Mutational analysis of a nanobody designed against dihydroneopterin aldolase

A glutamate on a helix of dihydroneopterin aldolase from Geminicoccus is the most distinctive residue of this site, ringed in the starting model by polar side chains of the nanobody. Near the helix runs a β-strand, with a hydrophobic patch between the two. All structures and binding effects described here are computed, and none has been measured.

Target sequence: MRDRQIIRLKGLVLDLAIGVFDDEHGRTQPVEIEVEAWRDAGAFTSGRYQDCLDYHRLFTHLTEVWPTRPHQALLESWAEDLIVFVLEDPQVEGCRVRLAKLAIYGGRAVPEVEIIRHRAGLRPAADRRA

Starting nanobody: QVQLVESGGGLVQAGGSLRLSCAASGRTDNLHVMGWFRQAPGKERESVAAINVKTGRAHYADSVKGRFTISRDNSKNTVYLQMNSLKPEDTAVYYCAALLRVEGGRASFKLYWGQGTQVTVSS

Here is the predicted structure of the unmutated complex.
């Protein structure tokens, strides 16, 4: 079993332009966002702050850029974009992103997507394509 | 609640300039980002520019970079959009938007909208 370093941003709620239904176009709705990123905590990386996920970079991007983005219908599309942004840090070996639409059923039920993504650096050569 | 009031819209010839203003009033102590969206007839509302009211960091849509400049006056809780080299394609209703942190014990942000101001760019 390997030790992991995990960094987490929790509790962020943003109004985003999202949804497939006709009554969701032309407006925003509250989406709860959770991001978790990890890496191997092995002896080679001990004691170095620069090895950690920069949650301020993530918070800044989410609060300054995401509310300005054009309408995207699927939670999965937003989640994939977040994964791409998190994996721009080469130290991240994997991440879990969770997005939840808080208001779509009047708060009585909360649909969400969670995606767990591992960095694709170890794919077998036979499956690799240009 | 926060209230956003836009001004400065109008009719202008292509190549001309306009300056939009958006004043925020009411409960403004948690302003985080202010910005501008636009909506042309038959099109989706799209972002134009945004500014972090504390740091001054600005973001622009690719279609307006180099022509539009967003700025702020924090003493008045007001942001401005200077629109230069206007094109007929810039014709739209322009909406001010403000992202505020709301109370509730977590990092919740809500987006508030103004009523919009018409900008019309003639050929």
């Amino acid at each position: 079993m390997r030790d992991r370093q995990i960094i987490r941003l929790k509790g962020l709620v943003l109004d985003l332009a999202i949804g497939v239904f006709d009554d969701e176009h032309g407006r925003t709705q509250p989406v709860e966002i959770e991001v978790e990123a990890w890496r191997d905590a092995g002896a080679f990386t001990s004691g170095r702050y620069q090895d950690c996920l920069d949650y301020h970079r993530l918070f800044t991007h989410l609060t300054e850029v995401w509310p300005t983005r054009p309408h995207q219908a699927l939670l999965e599309s937003w989640a994939e974009d977040l994964i791409v942004f998190v994996l721009e840090d080469p130290q991240v070996e994997g991440c879990r992103v969770r997005l939840a639409k808080l208001a779509i059923y009047g708060g009585r039920a909360v649909p969400e997507v969670e995606i767990i993504r591992h960095r694709a650096g170890l794919r077998p050569a036979a499956d690799r394509r240009a | 609640q926060v209230q956003l009031v836009e001004s400065g819209g109008g009719l202008v010839q292509a190549g001309g300039s306009l300056r939009l203003s958006c004043a925020a009033s009411g409960r403004t102590d948690n302003l985080h980002v202010m910005g501008w969206f636009r909506q042309a007839p038959g099109k989706e509302r799209e972002s134009v520019a945004a500014i972090n009211v504390k740091t001054g960091r600005a973001h622009y849509a690719d279609s307006v970079k180099g022509r539009f400049t967003i700025s702020r006056d924090n003493s008045k809780n007001t942001v401005y959009l200077q629109m230069n080299s206007l094109k007929p394609e810039d014709t739209a209703v322009y909406y001010c938007a403000a992202l505020l942190r709301v109370e509730g014990g977590r990092a919740s942000f809500k987006l508030y909208w103004g009523q919009g101001t018409q900008v019309t760019v003639s050929s």

Residues are numbered sequentially along each chain, without an antibody numbering scheme. The glutamate, target Glu64, meets Val33 of the binder's CDR1 loop and Asn52, Arg57 and His59 of CDR2. In CDR3, Ala107 and Phe109 pair with the target strand through their backbones, while Arg106 forms a salt bridge with target Glu32. All mutations are in the binder. Each mutant is built on and compared with the current lead, initially the starting design.

1. His32→Tyr and Arg57→His replace a hydrogen-bond partner of target Thr63 and the salt-bridge partner of target Glu64. Computed binding goes down sharply, and the mutant has no reliable placement on the target. Tyrosine may crowd the helix, while a short, mostly neutral histidine is probably a poor substitute for arginine.

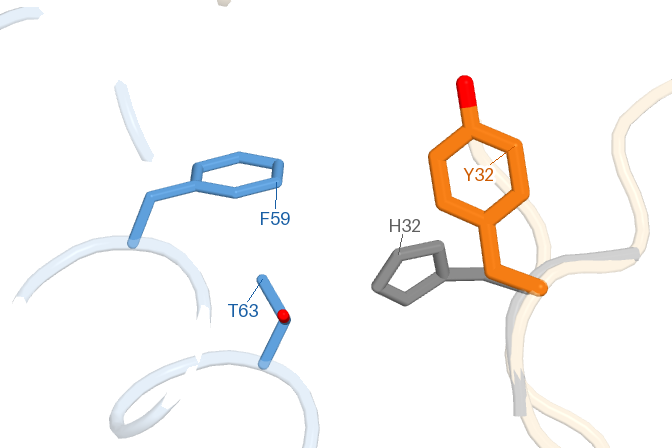
His32→Tyr is overlaid on the earlier design's pose near target Phe59 and Thr63, with the old side chain gray, the new one orange and target residues blue. In every panel, a dashed line is a polar contact in that particular model; the text follows the consensus of the predictions, so the two can differ.

2. Asn30→Gly alters a CDR1 residue with no steady target contact, and Ser108→Tyr a CDR3 residue that only grazes target Val13. The modelled interface improves, and this mutant becomes the current lead. Tyr108 lies against target Val13 and Pro30. Binder Phe109 gains a backbone hydrogen bond to target Asp15, although Leu111 stops packing there. The ring plausibly helps by covering nonpolar surface beyond serine's reach, but the glycine may also contribute.

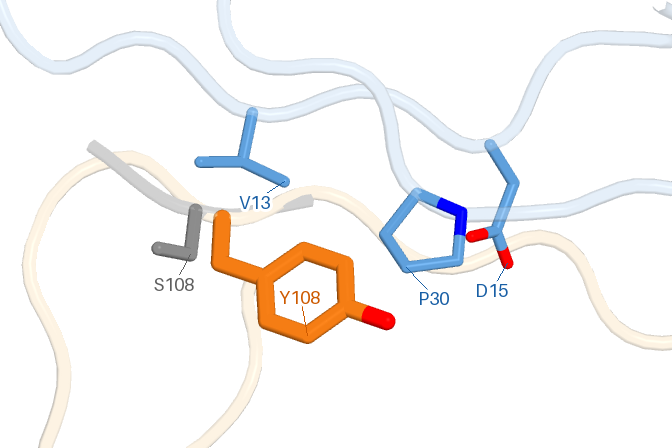
Ser108→Tyr is shown with target Val13, Asp15 and Pro30.

3. His32→Tyr is next paired with Asn52→Lys, replacing residues that hydrogen-bond to target Thr63 and Glu64, respectively. The pair is expected to hurt badly, and no dependable complex emerges. Lysine complements the glutamate's charge, but it may be too long for the space asparagine fills, or the tyrosine may be the main obstacle.

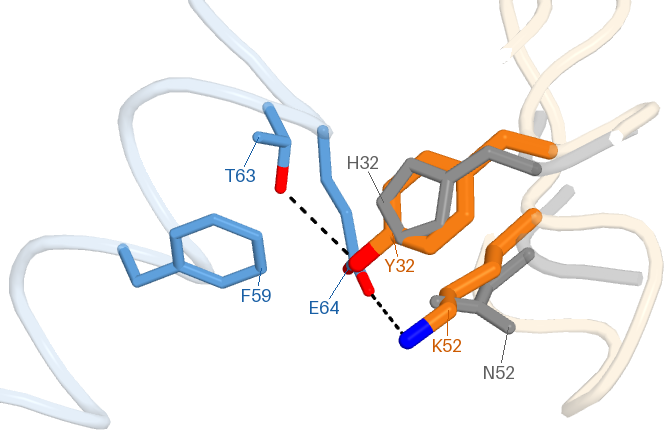
His32→Tyr and Asn52→Lys appear beside target Phe59, Thr63 and Glu64.

4. Asn52→Gln, Leu99→Thr and Leu111→Val involve, in turn, a hydrogen bond to target Glu64, packing against target Pro67 and a bond from the binder backbone to target Asp15. The combination is computed to be highly unfavorable, and its binding mode is uncertain. A longer amide could misalign the first bond, and shorter, β-branched side chains could reshape CDR3.

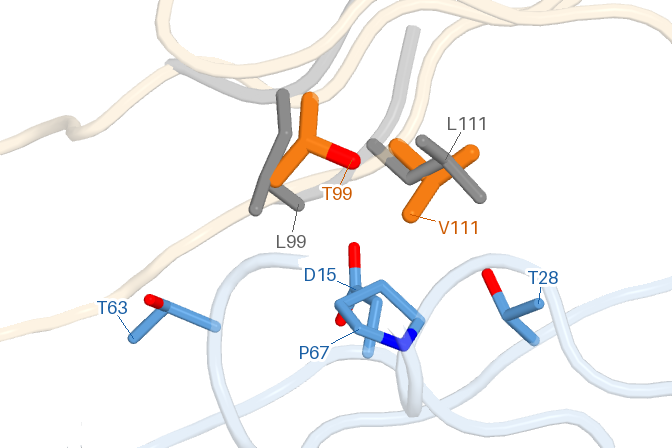
Leu111→Val and Leu99→Thr are drawn with target Asp15, Thr28, Thr63 and Pro67.

5. Tyr108→Leu removes the ring lying on target Val13 and Pro30, while Lys110→Tyr replaces a residue that just brushes target Asp15. The modelled interface deteriorates severely. No trustworthy pose is available to show why, although reduced strand coverage and the loss of a positive charge near the aspartate are both candidates.

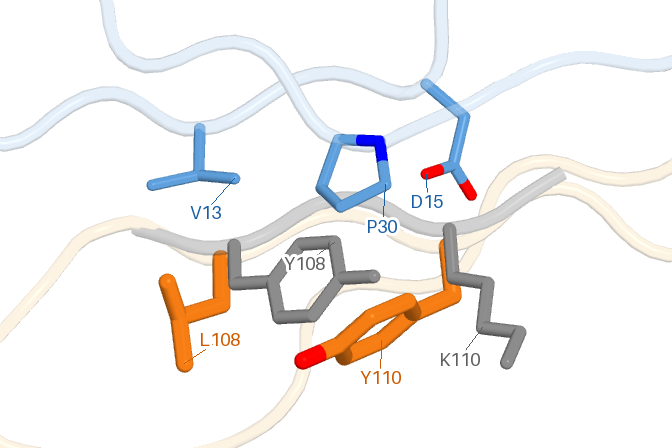
Tyr108→Leu and Lys110→Tyr are shown near target Val13, Asp15 and Pro30.

6. Val33→Asp and Tyr108→Arg put charges where the binder rests against target Glu64 and against target Val13 and Pro30, respectively. Computed binding falls steeply, leaving the nanobody's position unresolved. Repulsion between the new aspartate and the target glutamate is a reasonable inference, though neither mutation is tested alone.

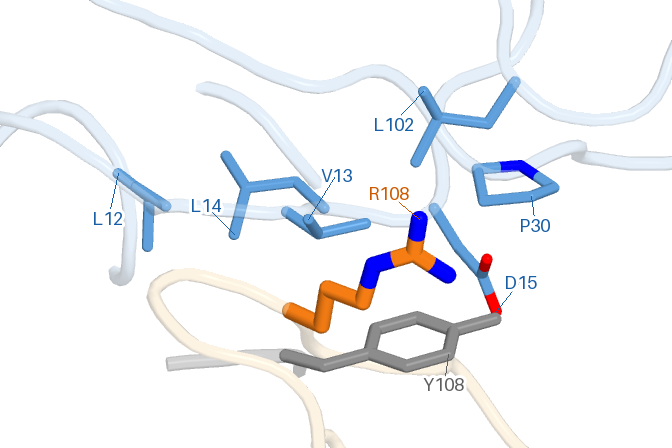
Tyr108→Arg is overlaid on the earlier design's pose, with target Val13, Asp15 and Pro30 among its neighbors.

7. Arg57→His and Leu111→His change the residue that pairs with the charge of target Glu64 and the one whose backbone bonds to target Asp15. Together they are expected to hurt greatly. His57 scarcely reaches the glutamate. His111 touches target Pro67 and hydrogen-bonds to its backbone, but loses the bond to the aspartate. These new contacts apparently cannot make up for those given up.

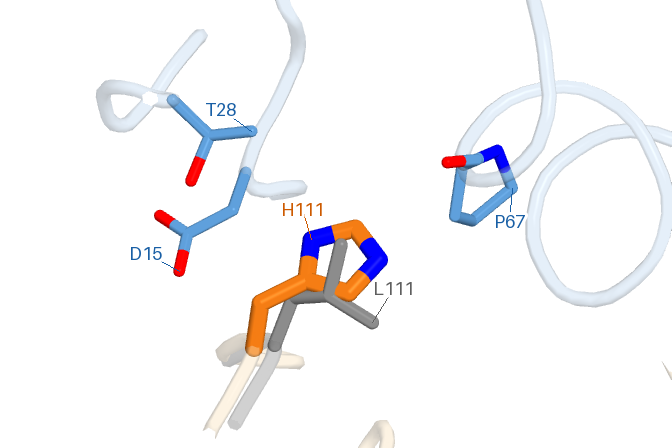
Leu111→His is shown with target Asp15, Thr28 and Pro67.

8. Phe109→Leu and Leu111→Ala shrink two CDR3 side chains. Phe109 sits among target Leu12, Leu14, Phe59 and Thr63, and both old residues bond through their backbones to target Asp15. The mutant is computed to be far less favorable and cannot be placed with confidence. Reduced hydrophobic bulk probably leaves the loop poorly anchored.

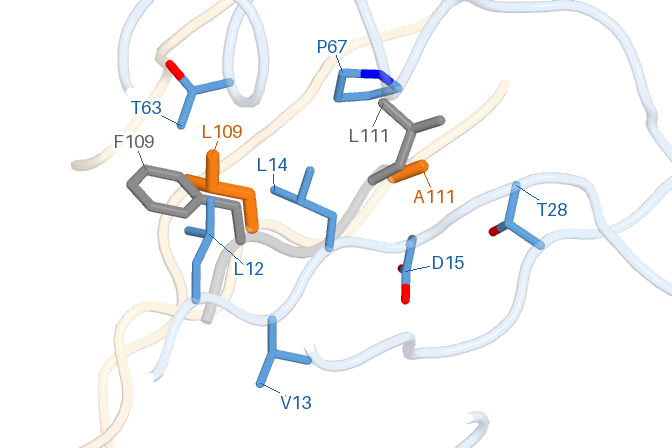
Phe109→Leu and Leu111→Ala appear with target Leu12, Leu14, Asp15, Thr63 and Pro67.

9. Tyr108→His accompanies Phe109→Leu, altering both the ring over target Val13 and Pro30 and the ring in the hydrophobic patch. Computed binding goes down by a wide margin. His108 keeps only target Val13. Leu109 loses target Leu12 and the backbone bond to target Asp15, and binder Leu99 leaves target Pro67. Leucine seems to fill the patch incompletely, though the histidine may share responsibility.

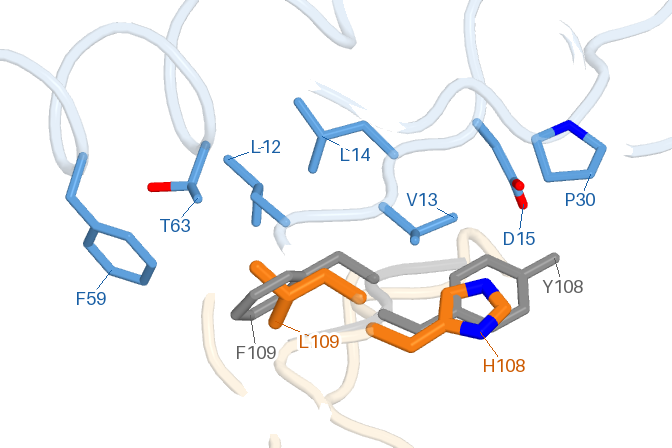
Phe109→Leu and Tyr108→His are drawn with target Leu12, Val13, Leu14, Pro30 and Phe59.

10. Val33→Pro and Arg57→Leu both affect partners of target Glu64, one packed against it and the other salt-bridged to it. The modelled interface deteriorates greatly, with no convincing bound arrangement. Leucine cannot form the ion pair, and proline may distort the end of CDR1.

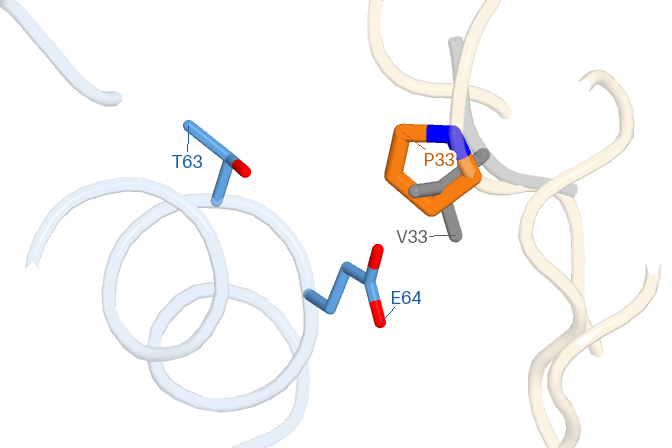
Val33→Pro is overlaid on the earlier design's pose beside target Thr63 and Glu64.

11. Leu99→Phe enlarges the residue touching target Pro67, and Phe109→Glu replaces the ring among target Leu12, Leu14, Phe59 and Thr63. This pair is computed to be strongly unfavorable, and its contacts cannot be assigned. Burying a carboxylate in a largely nonpolar patch is probably costly, whatever the effect of the larger residue at binder position 99.

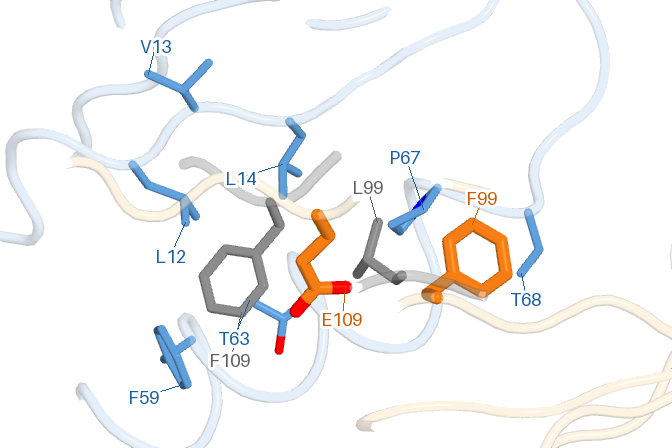
Phe109→Glu and Leu99→Phe are shown with target Leu12, Leu14, Phe59, Thr63 and Pro67.

12. Ala107→Gly removes a methyl group touching target Leu12, and Tyr108→Lys replaces the ring on target Val13 and Pro30. Computed binding is essentially unchanged, and the current lead is retained. Gly107 keeps its backbone bond to target Val13, and Lys108 still lies against that valine. The Leu12 and Pro30 contacts disappear, as does the backbone bond from binder Phe109 to target Asp15. Lysine's aliphatic stem may partly stand in for the ring, but the contacts do not explain why these losses cost so little.

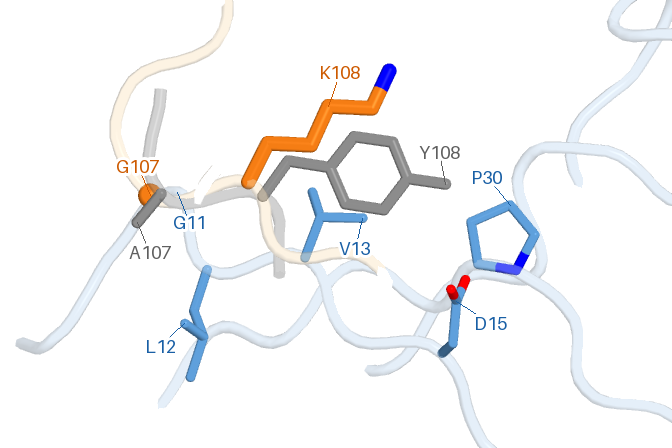
Ala107→Gly and Tyr108→Lys appear with target Gly11, Leu12, Val13, Asp15 and Pro30.

13. Ala107→Leu, Tyr108→Arg and Phe109→Leu rewrite the segment that pairs with target Val13 and covers target Pro30 and the hydrophobic patch. The set is expected to hurt severely. Leu107 keeps the strand pairing, and Arg108 trades target Pro30 for a salt bridge with target Asp15. Leu109, however, loses target Leu12 and Phe59 and its backbone bond to the aspartate. Poor filling of the patch is the likeliest cause, consistent with the earlier Leu109 mutants.

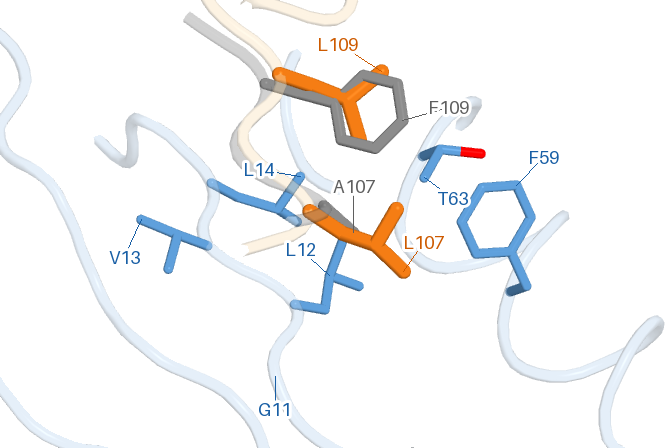
Phe109→Leu and Ala107→Leu are drawn with target Gly11, Leu12, Leu14, Phe59 and Thr63.

14. Gly105→Arg changes a CDR3 residue with no lasting target contact, while Phe109→Tyr adds a hydroxyl to the ring among target Leu12, Leu14, Phe59 and Thr63. Computed binding goes up, and both mutations enter the current lead. Tyr109 preserves the phenylalanine's packing and backbone bonds, and Arg105 finds no steady partner. Binder Arg106 now also touches target Val13, and Tyr108 touches target Asp15. The loop may sit more snugly, but the contacts do not reveal which mutation is responsible.

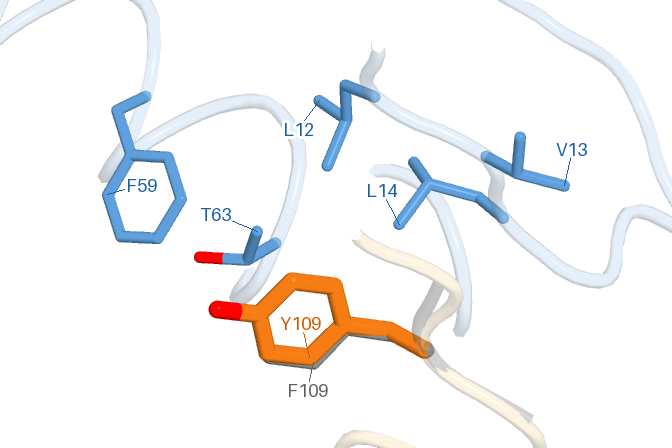
Phe109→Tyr is shown with target Leu12, Val13, Leu14, Phe59 and Thr63.

15. His59→Phe, Ala107→Phe and Tyr109→His replace a hydrogen-bond partner of target Glu64, a backbone partner of target Gly11 and Val13, and the ring in the hydrophobic patch. The modelled interface deteriorates drastically, and no clear pose remains. Phenylalanine cannot supply the hydrogen bond to the glutamate, and histidine may be too small and polar for the patch.

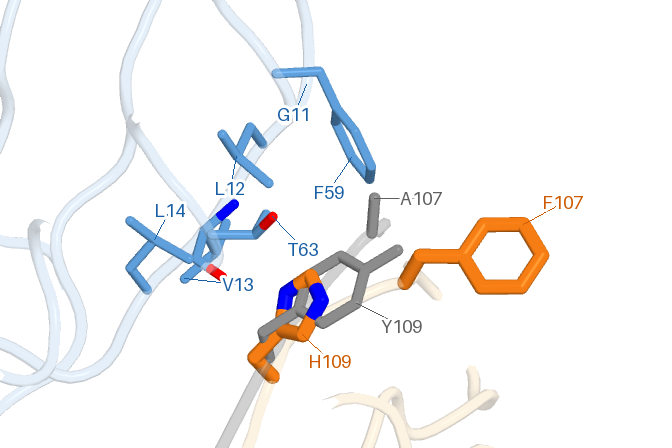
Tyr109→His and Ala107→Phe are overlaid on the earlier design's pose near target Gly11, Leu12, Leu14 and Phe59.

16. Ala50→Glu, Leu99→Met and Tyr108→Leu are made together. Ala50 of CDR2 lightly touches target Thr68, Leu99 rests on target Thr63 and Pro67, and Tyr108 covers target Val13 and Pro30 while hydrogen-bonding to target Asp15. Computed binding drops heavily, without a reliable complex to inspect. The new glutamate may be crowded or repelled by target Glu64, and leucine cannot reproduce the tyrosine's hydrogen bond.

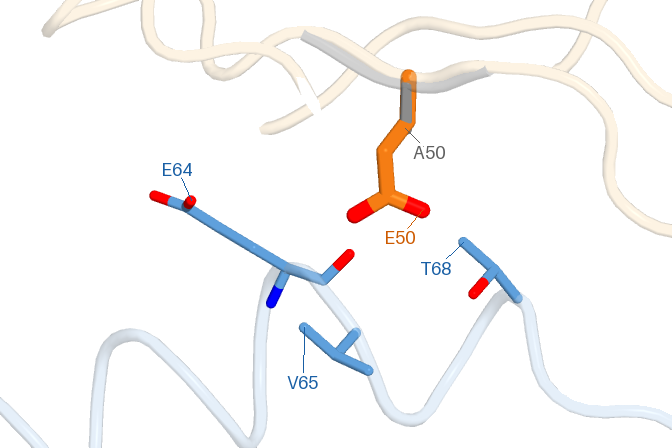
Ala50→Glu is overlaid on the earlier design's pose beside target Glu64, Val65 and Thr68.

17. Val33→Leu, Arg101→Tyr and Leu111→Phe change a residue packed against target Glu64, a CDR3 residue without steady contact, and the residue whose backbone bonds to target Asp15. The combination is expected to help and becomes the current lead. Leu33 stays on the glutamate, and Tyr101 has no steady partner. Phe111 keeps the backbone bond while lying against target Asp15, Thr28 and Pro67. Binder His32 regains packing on target Thr63, whereas framework Phe37 leaves target Thr68. The ring's wider reach is a plausible source of the gain, although its effect is not isolated.

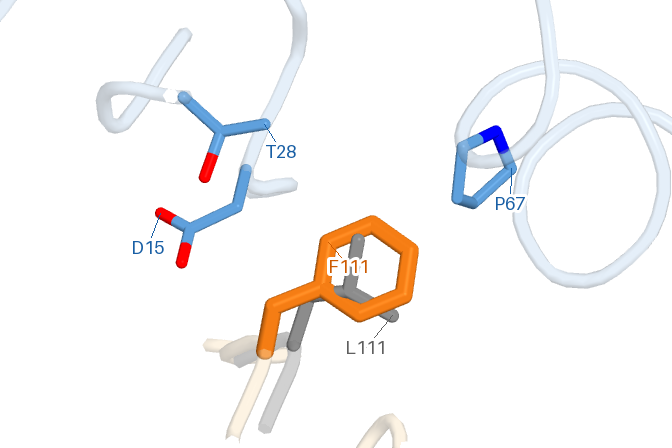
Leu111→Phe is shown with target Asp15, Thr28 and Pro67.

Mutant 17 is the best design overall, carrying Asn30→Gly, Val33→Leu, Arg101→Tyr, Gly105→Arg, Ser108→Tyr, Phe109→Tyr and Leu111→Phe. Its predicted binding is far better than that of the starting design, and its interface is modelled with confidence.

Final sequence: QVQLVESGGGLVQAGGSLRLSCAASGRTDGLHLMGWFRQAPGKERESVAAINVKTGRAHYADSVKGRFTISRDNSKNTVYLQMNSLKPEDTAVYYCAALLYVEGRRAYYKFYWGQGTQVTVSS

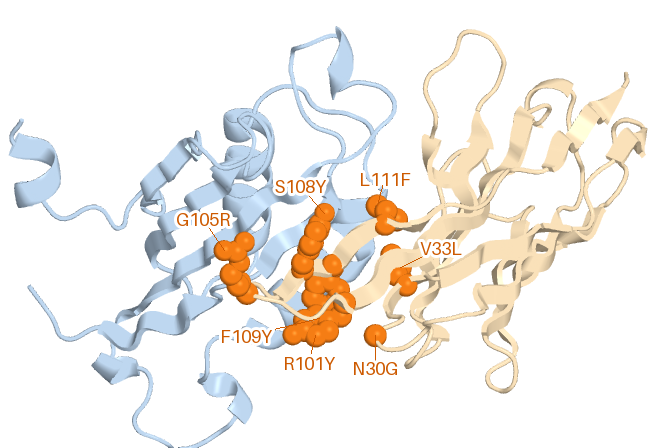
The whole final complex is shown with the target pale blue, the binder pale orange and the side chains that differ from the start as orange spheres.

The predictions favor a binder whose CDR3 backbone pairs with target Gly11, Val13 and Asp15 and presents aromatic side chains along that strand. Binder position 109 is best served by tyrosine or phenylalanine, filling the patch of target Leu12, Leu14, Phe59 and Thr63. Tyrosine at 108 covers target Val13 and Pro30, although lysine is tolerated there alongside glycine at 107. Phenylalanine at 111 extends the packing to target Thr28 and Pro67, and Arg106 retains its salt bridge with target Glu32. On the helix, the favored designs surround target Glu64 with Asn52, Arg57, His59 and an aliphatic residue at 33, while keeping His32 on target Thr63 and Leu99 on target Pro67.

The predictions disfavor smaller or charged residues at binder position 109, acidic residues near target Glu64, tyrosine at binder position 32, and replacement of the glutamate's polar partners. Because every mutant combines mutations, these preferences are inferred from patterns across the series and are not established for single residues.